The target is D-glycero-beta-D-manno-heptose-1,7-bisphosphate 7-phosphatase from Vibrio cholerae serotype O1.

Target sequence: MAKPAVFLDRDGVINVDHGYVHDEHDFQFIEGVFEATAALQRMGYLLVLVTNQSGIARGKFSEERFISLTQWMDWNFADNGVEFDGIYYCPHHAEHGIGQYKEECDCRKPKPGMFLSARDFLNIDMANSVMVGDKAEDMMAAEAAGVGTKILVRTGKPITEQGEALATVVLDSIRDVPHYLLRVKK

Starting nanobody, numbered sequentially along the chain: EVQLVESGGGLVQPGRSLTLSCAASGFTSDRVFMGWYRQAPGKQRELVAAIIGKKVFYADSVKGRFTISRDNAKNSIYLQMNSLRPEDTALYYCARPAESSSDGLLVWGQGTQVTVSS

Predicted structure:
């Protein structure tokens, strides 16, 4: 039986967006993120991270550095009782990429590739799933992938008109998402 | 000191399957990233598949054809490669982050050659 998921952007949703965050010392968890993700997991959602990492493409940090940081992040969630079911990232940029990372890919948001990969691998019920992001491209990728609920949060980039028009709701933070979903799930 | 030993490579015809194995010494946690990389002649080394705990990642070029798995009891990871194509020809490496290092350096095995040719 297909299960719904909460798809999560990283920068601006999970952690404070300082730009090209690639070091553990610069990775600041958003207040309440562990409690919120734990609640979503208890509500029966799969948890899936979907993140554009153009810093890799631009040579700001290595893919290996990103992997090490992601392992550290995964460990911190596990220590707080939260298990991600999937982690998806895009290391490409068609215009600004260097070497193998200069690519017109299908995975970079606003394209839906990461969402569709997760759907197929995890057998996700997309229509009953949720995306939590901070940018218009997050909403666009979720829409293109058939995700039913699209949530913008104010903890990242400023909310744009395009993003707001596509969003189901705008919330202050990921910490508000479980309560919102409990209200509307009926 | 972690050592990684790959095996299972060989010469196969297009459309056939191979299973690669990577045995790790000194390895005790399923929370450590482990991955398969490949390097074709004249190309840069690229990530093919990776695993952290139960989470798996695949390059777009192998999605649906390759499957990574982990056997914690044997301290090993595997790469099941189905529907092999000539462009999958490469030296395949097992890798994980260096112990105690936060700089992103990987420890590599010696590699196992996969050649797909008629």
């Amino acid at each position: 039986m297909a299960k719904p998921a909460v798809f999560l952007d990283r920068d601006g949703v999970i952690n404070v967006d300082h730009g090209y965050v690639h070091d553990e010392h610069d990775f600041q968890f958003i207040e309440g993120v562990f409690e919120a993700t734990a609640a979503l997991q208890r509500m029966g959602y799969l948890l899936v991270l979907v993140t554009n990492q153009s810093g890799i493409a631009r040579g700001k940090f290595s893919e290996e550095r990103f992997i090490s940081l992601t392992q550290w992040m995964d460990w911190n969630f596990a220590d707080n009782g939260v298990e991600f079911d999937g982690i998806y990232y895009c290391p490409h940029h068609a215009e600004h990429g260097i070497g193998q990372y200069k690519e017109e890919c299908d995975c970079r948001k606003p394209k839906p590739g990461m969402f569709l990969s997760a759907r197929d691998f995890l057998n996700i019920d997309m229509a009953n799933s949720v995306m939590v992001g901070d940018k218009a491209e997050d909403m666009m990728a979720a829409e293109a992938a058939g995700v039913g609920t699209k949530i913008l949060v104010r903890t990242g980039k400023p909310i744009t008109e395009q993003g707001e028009a596509l969003a189901t709701v705008v919330l202050d933070s990921i910490r508000d998402v479980p309560h919102y979903l409990l209200r509307v799930k009926k | 000191e972690v050592q990684l030993v790959e095996s299972g490579g060989g010469l196969v015809q297009p459309g056939r399957s191979l299973t690669l194995s990577c045995a790790a010494s000194g390895f005790t946690s399923d929370r450590v990233f482990m991955g398969w990389y490949r390097q074709a002649p004249g190309k840069q080394r690229e990530l093919v598949a990776a695993i952290i705990g139960k989470k798996v990642f695949y390059a777009d070029s192998v999605k649906g054809r390759f499957t990574i798995s982990r056997d914690n009891a044997k301290n090993s990871i595997y790469l099941q490669m189905n529907s092999l194509r000539p462009e999958d020809t490469a030296l395949y490496y097992c890798a994980r982050p260096a112990e105690s290092s936060s700089d992103g350096l990987l420890v590599w095995g010696q590699g196992t050659q996969v050649t797909v040719s008629s």

Every structure and outcome here is a computed prediction, and nothing has been measured.

## Variant 1: Lys55Ser/Ala98Thr/Asp103Thr

Binder Lys55, in CDR2, forms salt bridges with target Asp74 and Glu83 and lies along Phe84 to Ile87. In CDR3, Ala98 has no steady partner and Asp103 grazes target Arg65. Predicted outcome: about the same affinity, so the start remains the running best.

Ser55 hydrogen-bonds to the target's Ile87 backbone, and neither threonine adds a contact. Binder Lys54 takes up a salt bridge with target Glu83, which may offset those lost.

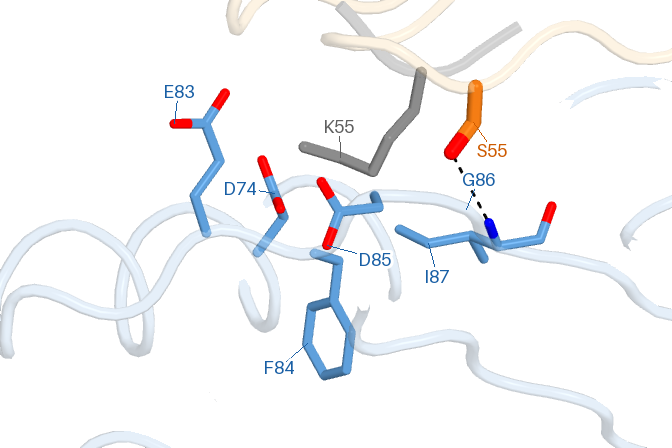
Lys55Ser beside target Asp74 and Glu83 to Ile87, with the old side chain gray, the new one orange and target residues blue. These views use one predicted model apiece and draw its polar contacts as dashes; the text goes by what most predictions agree on, which may be fewer bonds.

## Variant 2: Val32Ile/Phe57Asn

Val32 in CDR1 only brushes target Gln71, as Phe57 in CDR2 does target Ile87. Predicted binding strength is far lower than for the running best, and the pair is dropped.

No reliable bound structure emerges, so contacts cannot explain the loss or assign it to either edit.

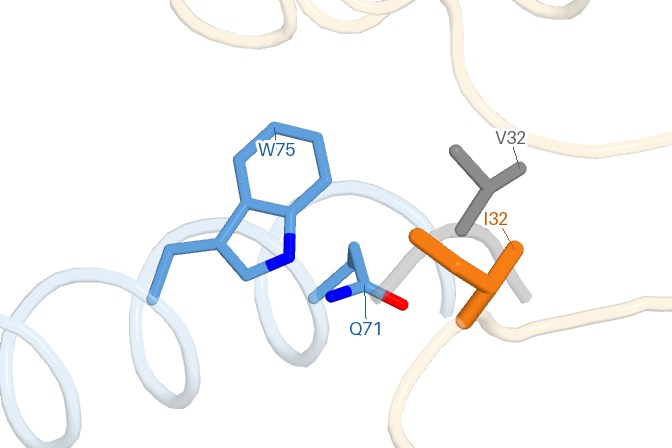
Val32Ile with target Gln71 and Trp75.

## Variant 3: Lys55Ser

The binder is altered by Lys55Ser alone, removing the lysine that pairs with target Asp74 and Glu83. Its modelled grip stays about as it was, and the running best stands.

Ser55 hydrogen-bonds to the target backbone at Gly86 and Ile87, while binder Lys54 again pairs with target Glu83. The charge at 55 appears replaceable, perhaps because its neighbor covers part of the acidic patch.

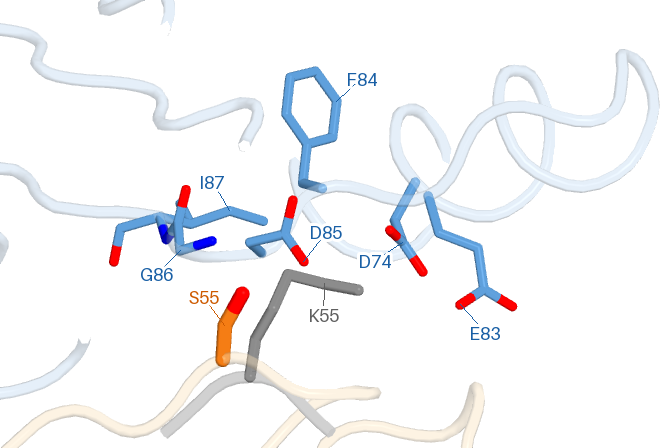
Lys55Ser with target Asp74 and Glu83 to Ile87.

## Variant 4: Pro97Ser/Gly104Tyr

In CDR3, Pro97 skims target Gln71, and Gly104 skims target Glu64, Arg65 and Ser68. Predicted outcome: a probable loss of affinity, so neither edit is kept.

Ser97 hydrogen-bonds to target Gln71, and Tyr104 bonds to target Glu24 while resting against Arg65 and Ser68. Binder Ser102 loses its backbone hydrogen bond to target Arg65. Replacing a flexible glycine may cost the loop more than the new contacts return.

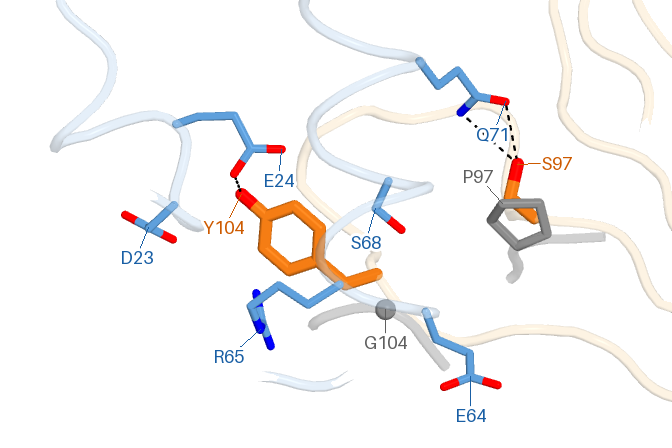
Pro97Ser/Gly104Tyr with target Glu24, Arg65, Ser68 and Gln71.

## Variant 5: Phe33Met/Asp103Tyr/Gly104Asp

Phe33 in CDR1 rests on target Ile67 and makes a backbone hydrogen bond to Gln71; binder Asp103 and Gly104 lightly touch the target helix around Arg65. Computed binding is weaker than for the running best, and the edits are discarded.

Met33 retains both contacts, Tyr103 lies against target Glu24, Arg65 and Trp72, and Asp104 forms a salt bridge with that arginine. The bond from binder Ser102 disappears again. Both variants replacing Gly104 share that loss, which casts suspicion on the position without isolating it.

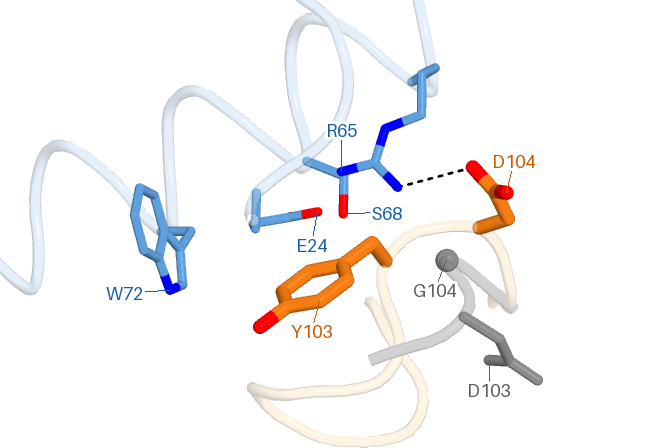
Asp103Tyr/Gly104Asp with target Glu24, Arg65, Ser68 and Trp72, the old binder laid onto the new pose.

## Variant 6: Phe57Tyr/Asp103Leu

These edits add a hydroxyl to binder Phe57, which grazes target Ile87, and put a hydrophobic residue in place of Asp103, at the fringe of target Arg65. The predicted grip is greatly loosened, and the running best stays.

The binder has no dependable placement on the target, leaving the cause unresolved.

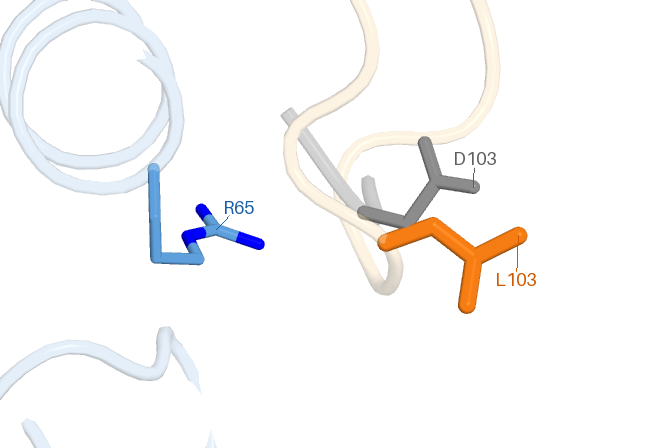
Asp103Leu with target Arg65.

## Variant 7: Arg31Lys/Lys55Tyr

Arg31 in CDR1 and Lys55 in CDR2 both form salt bridges with target Asp74 and Glu83. Predicted outcome: a large loss of affinity, and the pair is rejected.

There is no trustworthy complex to inspect. Lysine may not span the two acids as arginine does, or tyrosine may be too bulky at 55.

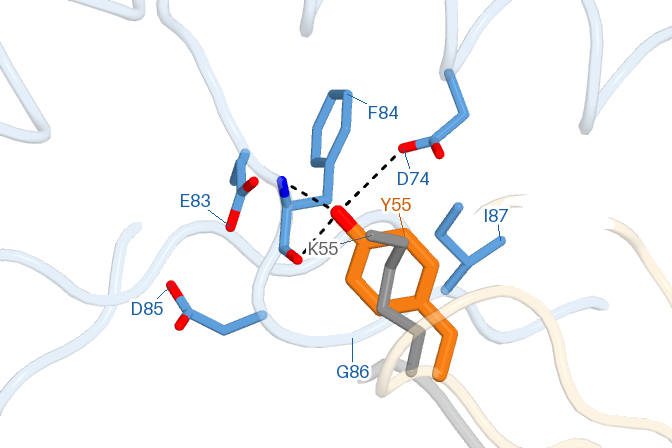
Lys55Tyr with target Asp74 and Glu83 to Ile87.

## Variant 8: Val32Ile/Pro97Asn

Binder Val32 and Pro97 each make only glancing contact with target Gln71. Modelled binding strength is higher than for the running best, and both edits are carried forward.

Asn97 hydrogen-bonds to target Ser68 and sits against Gln71, while Ile32 remains marginal. Binder Tyr37 gains a hydrogen bond to target Glu64. The contacts point toward position 97, though the edits are not tested apart.

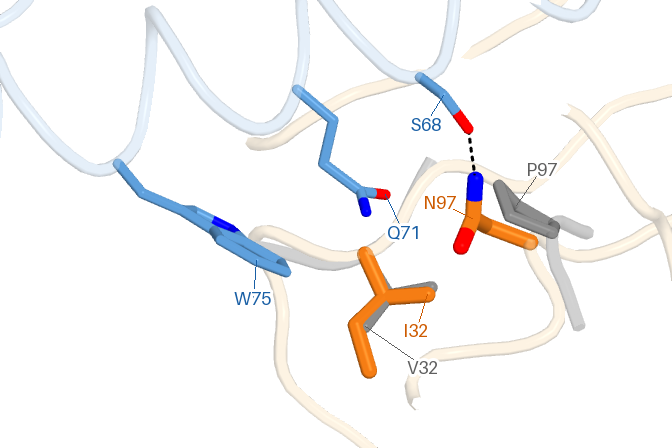
Val32Ile/Pro97Asn with target Ser68, Gln71 and Trp75.

## Variant 9: Ser101Thr

The binder gains a methyl group at Ser101, a CDR3 residue with no lasting target contact. Its expected grip is essentially unchanged, so the edit is not kept.

Thr101 finds no partner either. Binder Asp103 gains a salt bridge with target Arg65 and binder Arg31 leaves target Ala78, shifts that seem to have little net effect.

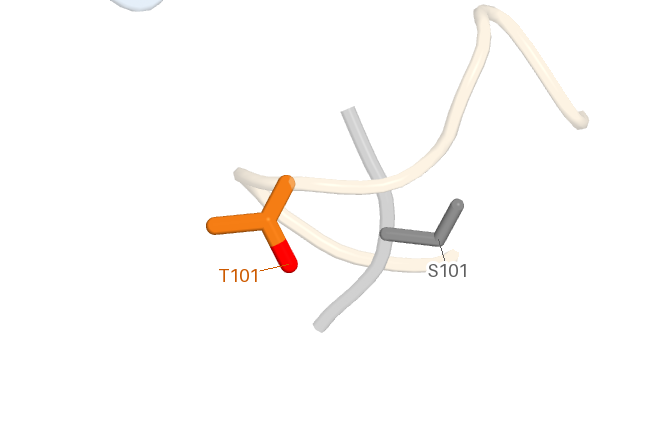
Ser101Thr, with no target residue near enough to draw.

## Variant 10: Ile52Leu/Lys55Ser

In CDR2, Ile52 leans on target Gln71, and Lys55 still pairs with target Asp74 and Glu83. Predicted outcome: a gain of affinity, making this the running best.

Leu52 reaches across target Thr70, Gln71 and Asp74, and Ser55 bonds to the target's Ile87 backbone. Lys55Ser alone is neutral in the starting design, so leucine's fit against the helix is the likelier source, although the background has changed.

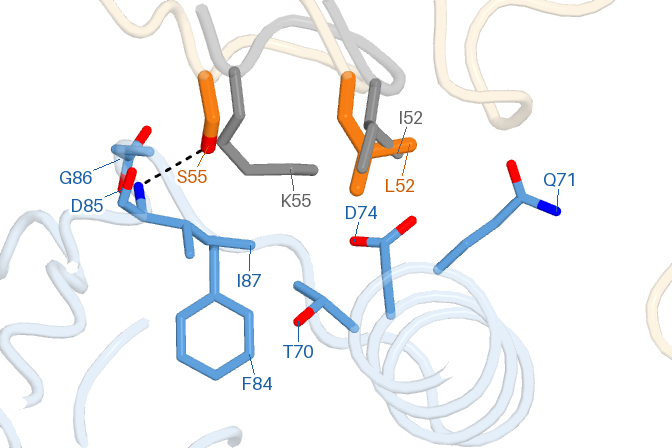
Ile52Leu/Lys55Ser with target Thr70, Gln71, Asp74 and Phe84 to Ile87.

## Variant 11: Phe57Asn

Binder Phe57 now rests against target Tyr89. With asparagine there, computed binding is stronger than for the running best, and the edit is adopted.

Asn57 joins Ser55 in hydrogen-bonding to the backbone of target Ile87, suggesting that this strand suits small polar partners. Ile32 and Asn57, the pair from variant 2, are now both present. The intervening edits at 52, 55 and 97 apparently change what the binder tolerates.

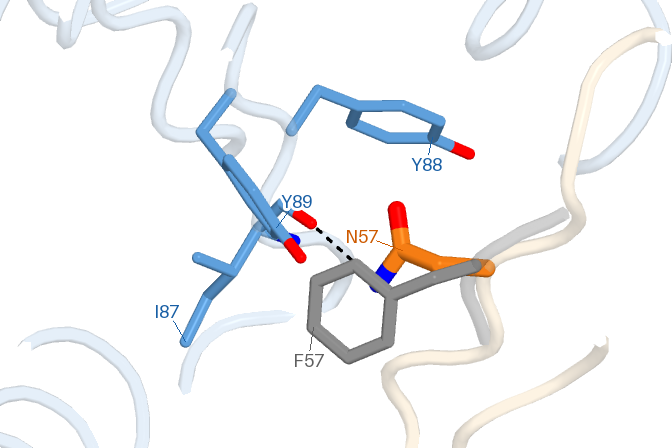
Phe57Asn with target Ile87, Tyr88 and Tyr89.

## Variant 12: Ser55Phe/Ser101His

Rings replace two binder serines: Ser55, bonded to the target's Ile87 backbone, and Ser101, which now makes a backbone hydrogen bond to target Arg65. The modelled grip becomes much looser, and both serines stay.

Phe55 touches target Ile87, but the hydrogen bonds from both 55 and 57 are gone. His101 merely brushes target Trp72. Bulk at 55 plausibly disrupts bonding to the strand, consistent with Lys55Tyr, though neither aromatic edit is tested alone.

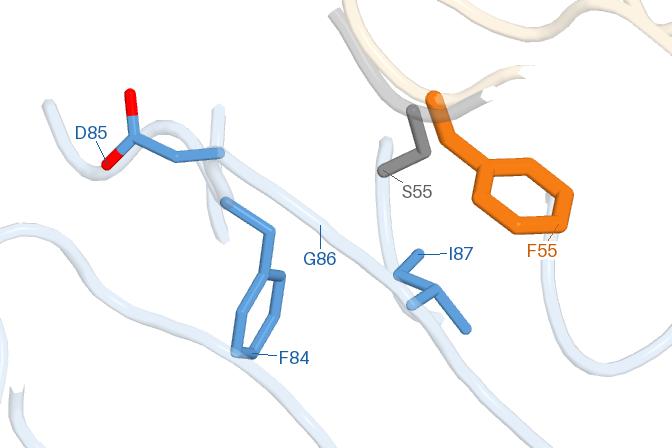
Ser55Phe with target Phe84 to Ile87.

## Variant 13: Asn97Ala/Leu106Phe

In CDR3, Asn97 contacts target Ser68 and now hydrogen-bonds to Gln71, while Leu106 lies against target Glu64. Predicted outcome: a large gain of affinity, and both edits enter the running best.

Phe106 covers target Ile67 as well as Glu64. Ala97 hardly reaches target Gln71, but binder Ala98 gains a backbone hydrogen bond to it. A smaller residue at 97 may let the loop settle, and the ring may bury more hydrophobic surface.

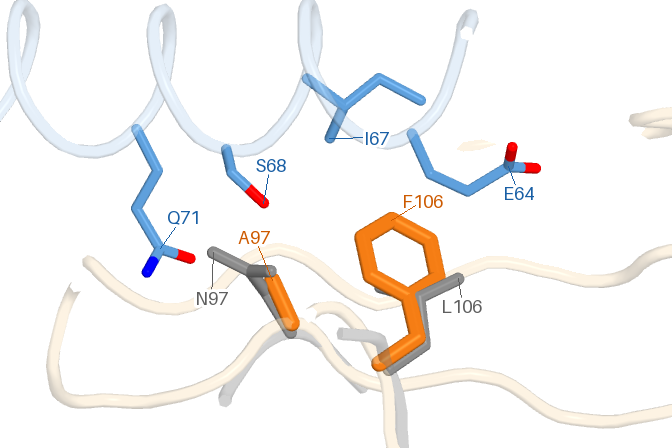
Asn97Ala/Leu106Phe with target Glu64, Ile67, Ser68 and Gln71.

## Variant 14: Ala98Thr/Ser101Thr/Asp103Ser

Binder Ala98 has its backbone bond to target Gln71, Ser101 grazes target Glu24, and binder Asp103 has no steady partner. Predicted binding strength is slightly higher than for the running best, so all three edits are kept.

Thr98 preserves the backbone bond and Ser103 remains free. Thr101 hydrogen-bonds to target Glu24 and touches Ser68, which may explain the gain. It finds no such partners in variant 9, so any benefit probably depends on the surrounding edits.

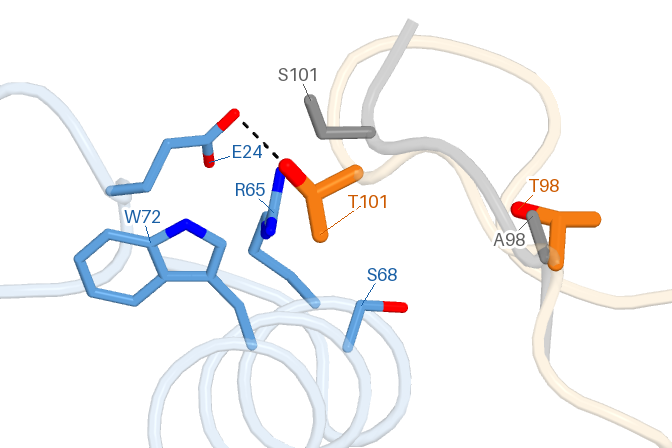
Ala98Thr/Ser101Thr with target Glu24, Arg65, Ser68 and Trp72.

## Variant 15: Phe33Trp/Phe106Leu

The binder is altered at Phe33 and Phe106, which both rest on target Ile67. Its computed grip holds about level, and the running best is unchanged.

Trp33 keeps the contacts of Phe33, while Leu106 touches target Glu64 but loses Ile67. Either tryptophan compensates, or Phe106 matters less than Ala97 in variant 13.

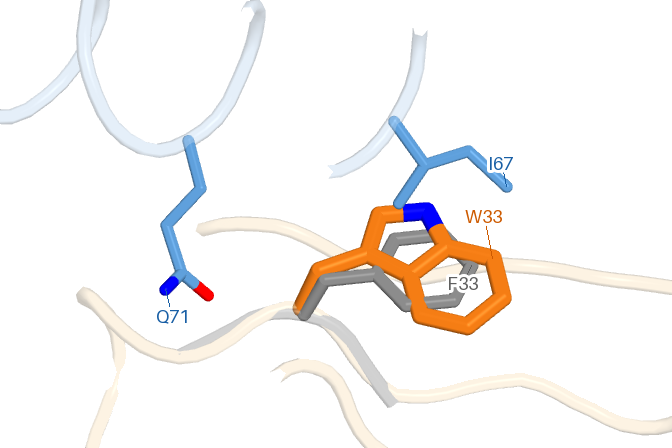
Phe33Trp with target Ile67 and Gln71.

## What the predictions favor

Variant 14 is the overall best, with a confidently modelled interface and far stronger predicted binding than the start. It carries Val32Ile/Ile52Leu/Lys55Ser/Phe57Asn/Pro97Ala/Ala98Thr/Ser101Thr/Asp103Ser/Leu106Phe.

Final sequence: EVQLVESGGGLVQPGRSLTLSCAASGFTSDRIFMGWYRQAPGKQRELVAAILGKSVNYADSVKGRFTISRDNAKNSIYLQMNSLRPEDTALYYCARATESTSSGLFVWGQGTQVTVSS

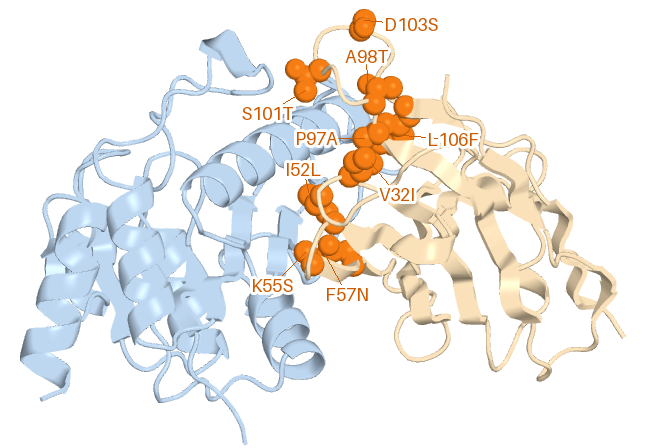
The whole final complex, target pale blue and binder pale orange, with side chains that differ from the start as orange spheres.

Along the target helix from Glu64 to Trp75, the predictions favor hydrophobic binder side chains: Phe33 and Phe106 over target Ile67, and Leu52 against target Asp74. A small residue at binder position 97 accompanies backbone hydrogen bonds from 33 and 98 to target Gln71, and Thr101 offers a hydroxyl to target Glu24.

The target's acidic patch is met by positive charge, with binder Arg31 at Asp74 and Glu83, and binder Lys54 at Asp85. The adjoining target backbone at Ile87 favors small hydrogen-bonding side chains, Ser55 and Asn57, while binder Val56 rests on target Phe121.

The predictions discourage aromatic residues at binder position 55 and replacement of Gly104 or Arg31, although each warning comes from combined edits. Extra contacts alone do not assure a predicted gain, and an edit that fares poorly in one background can merit another try once its neighbors change.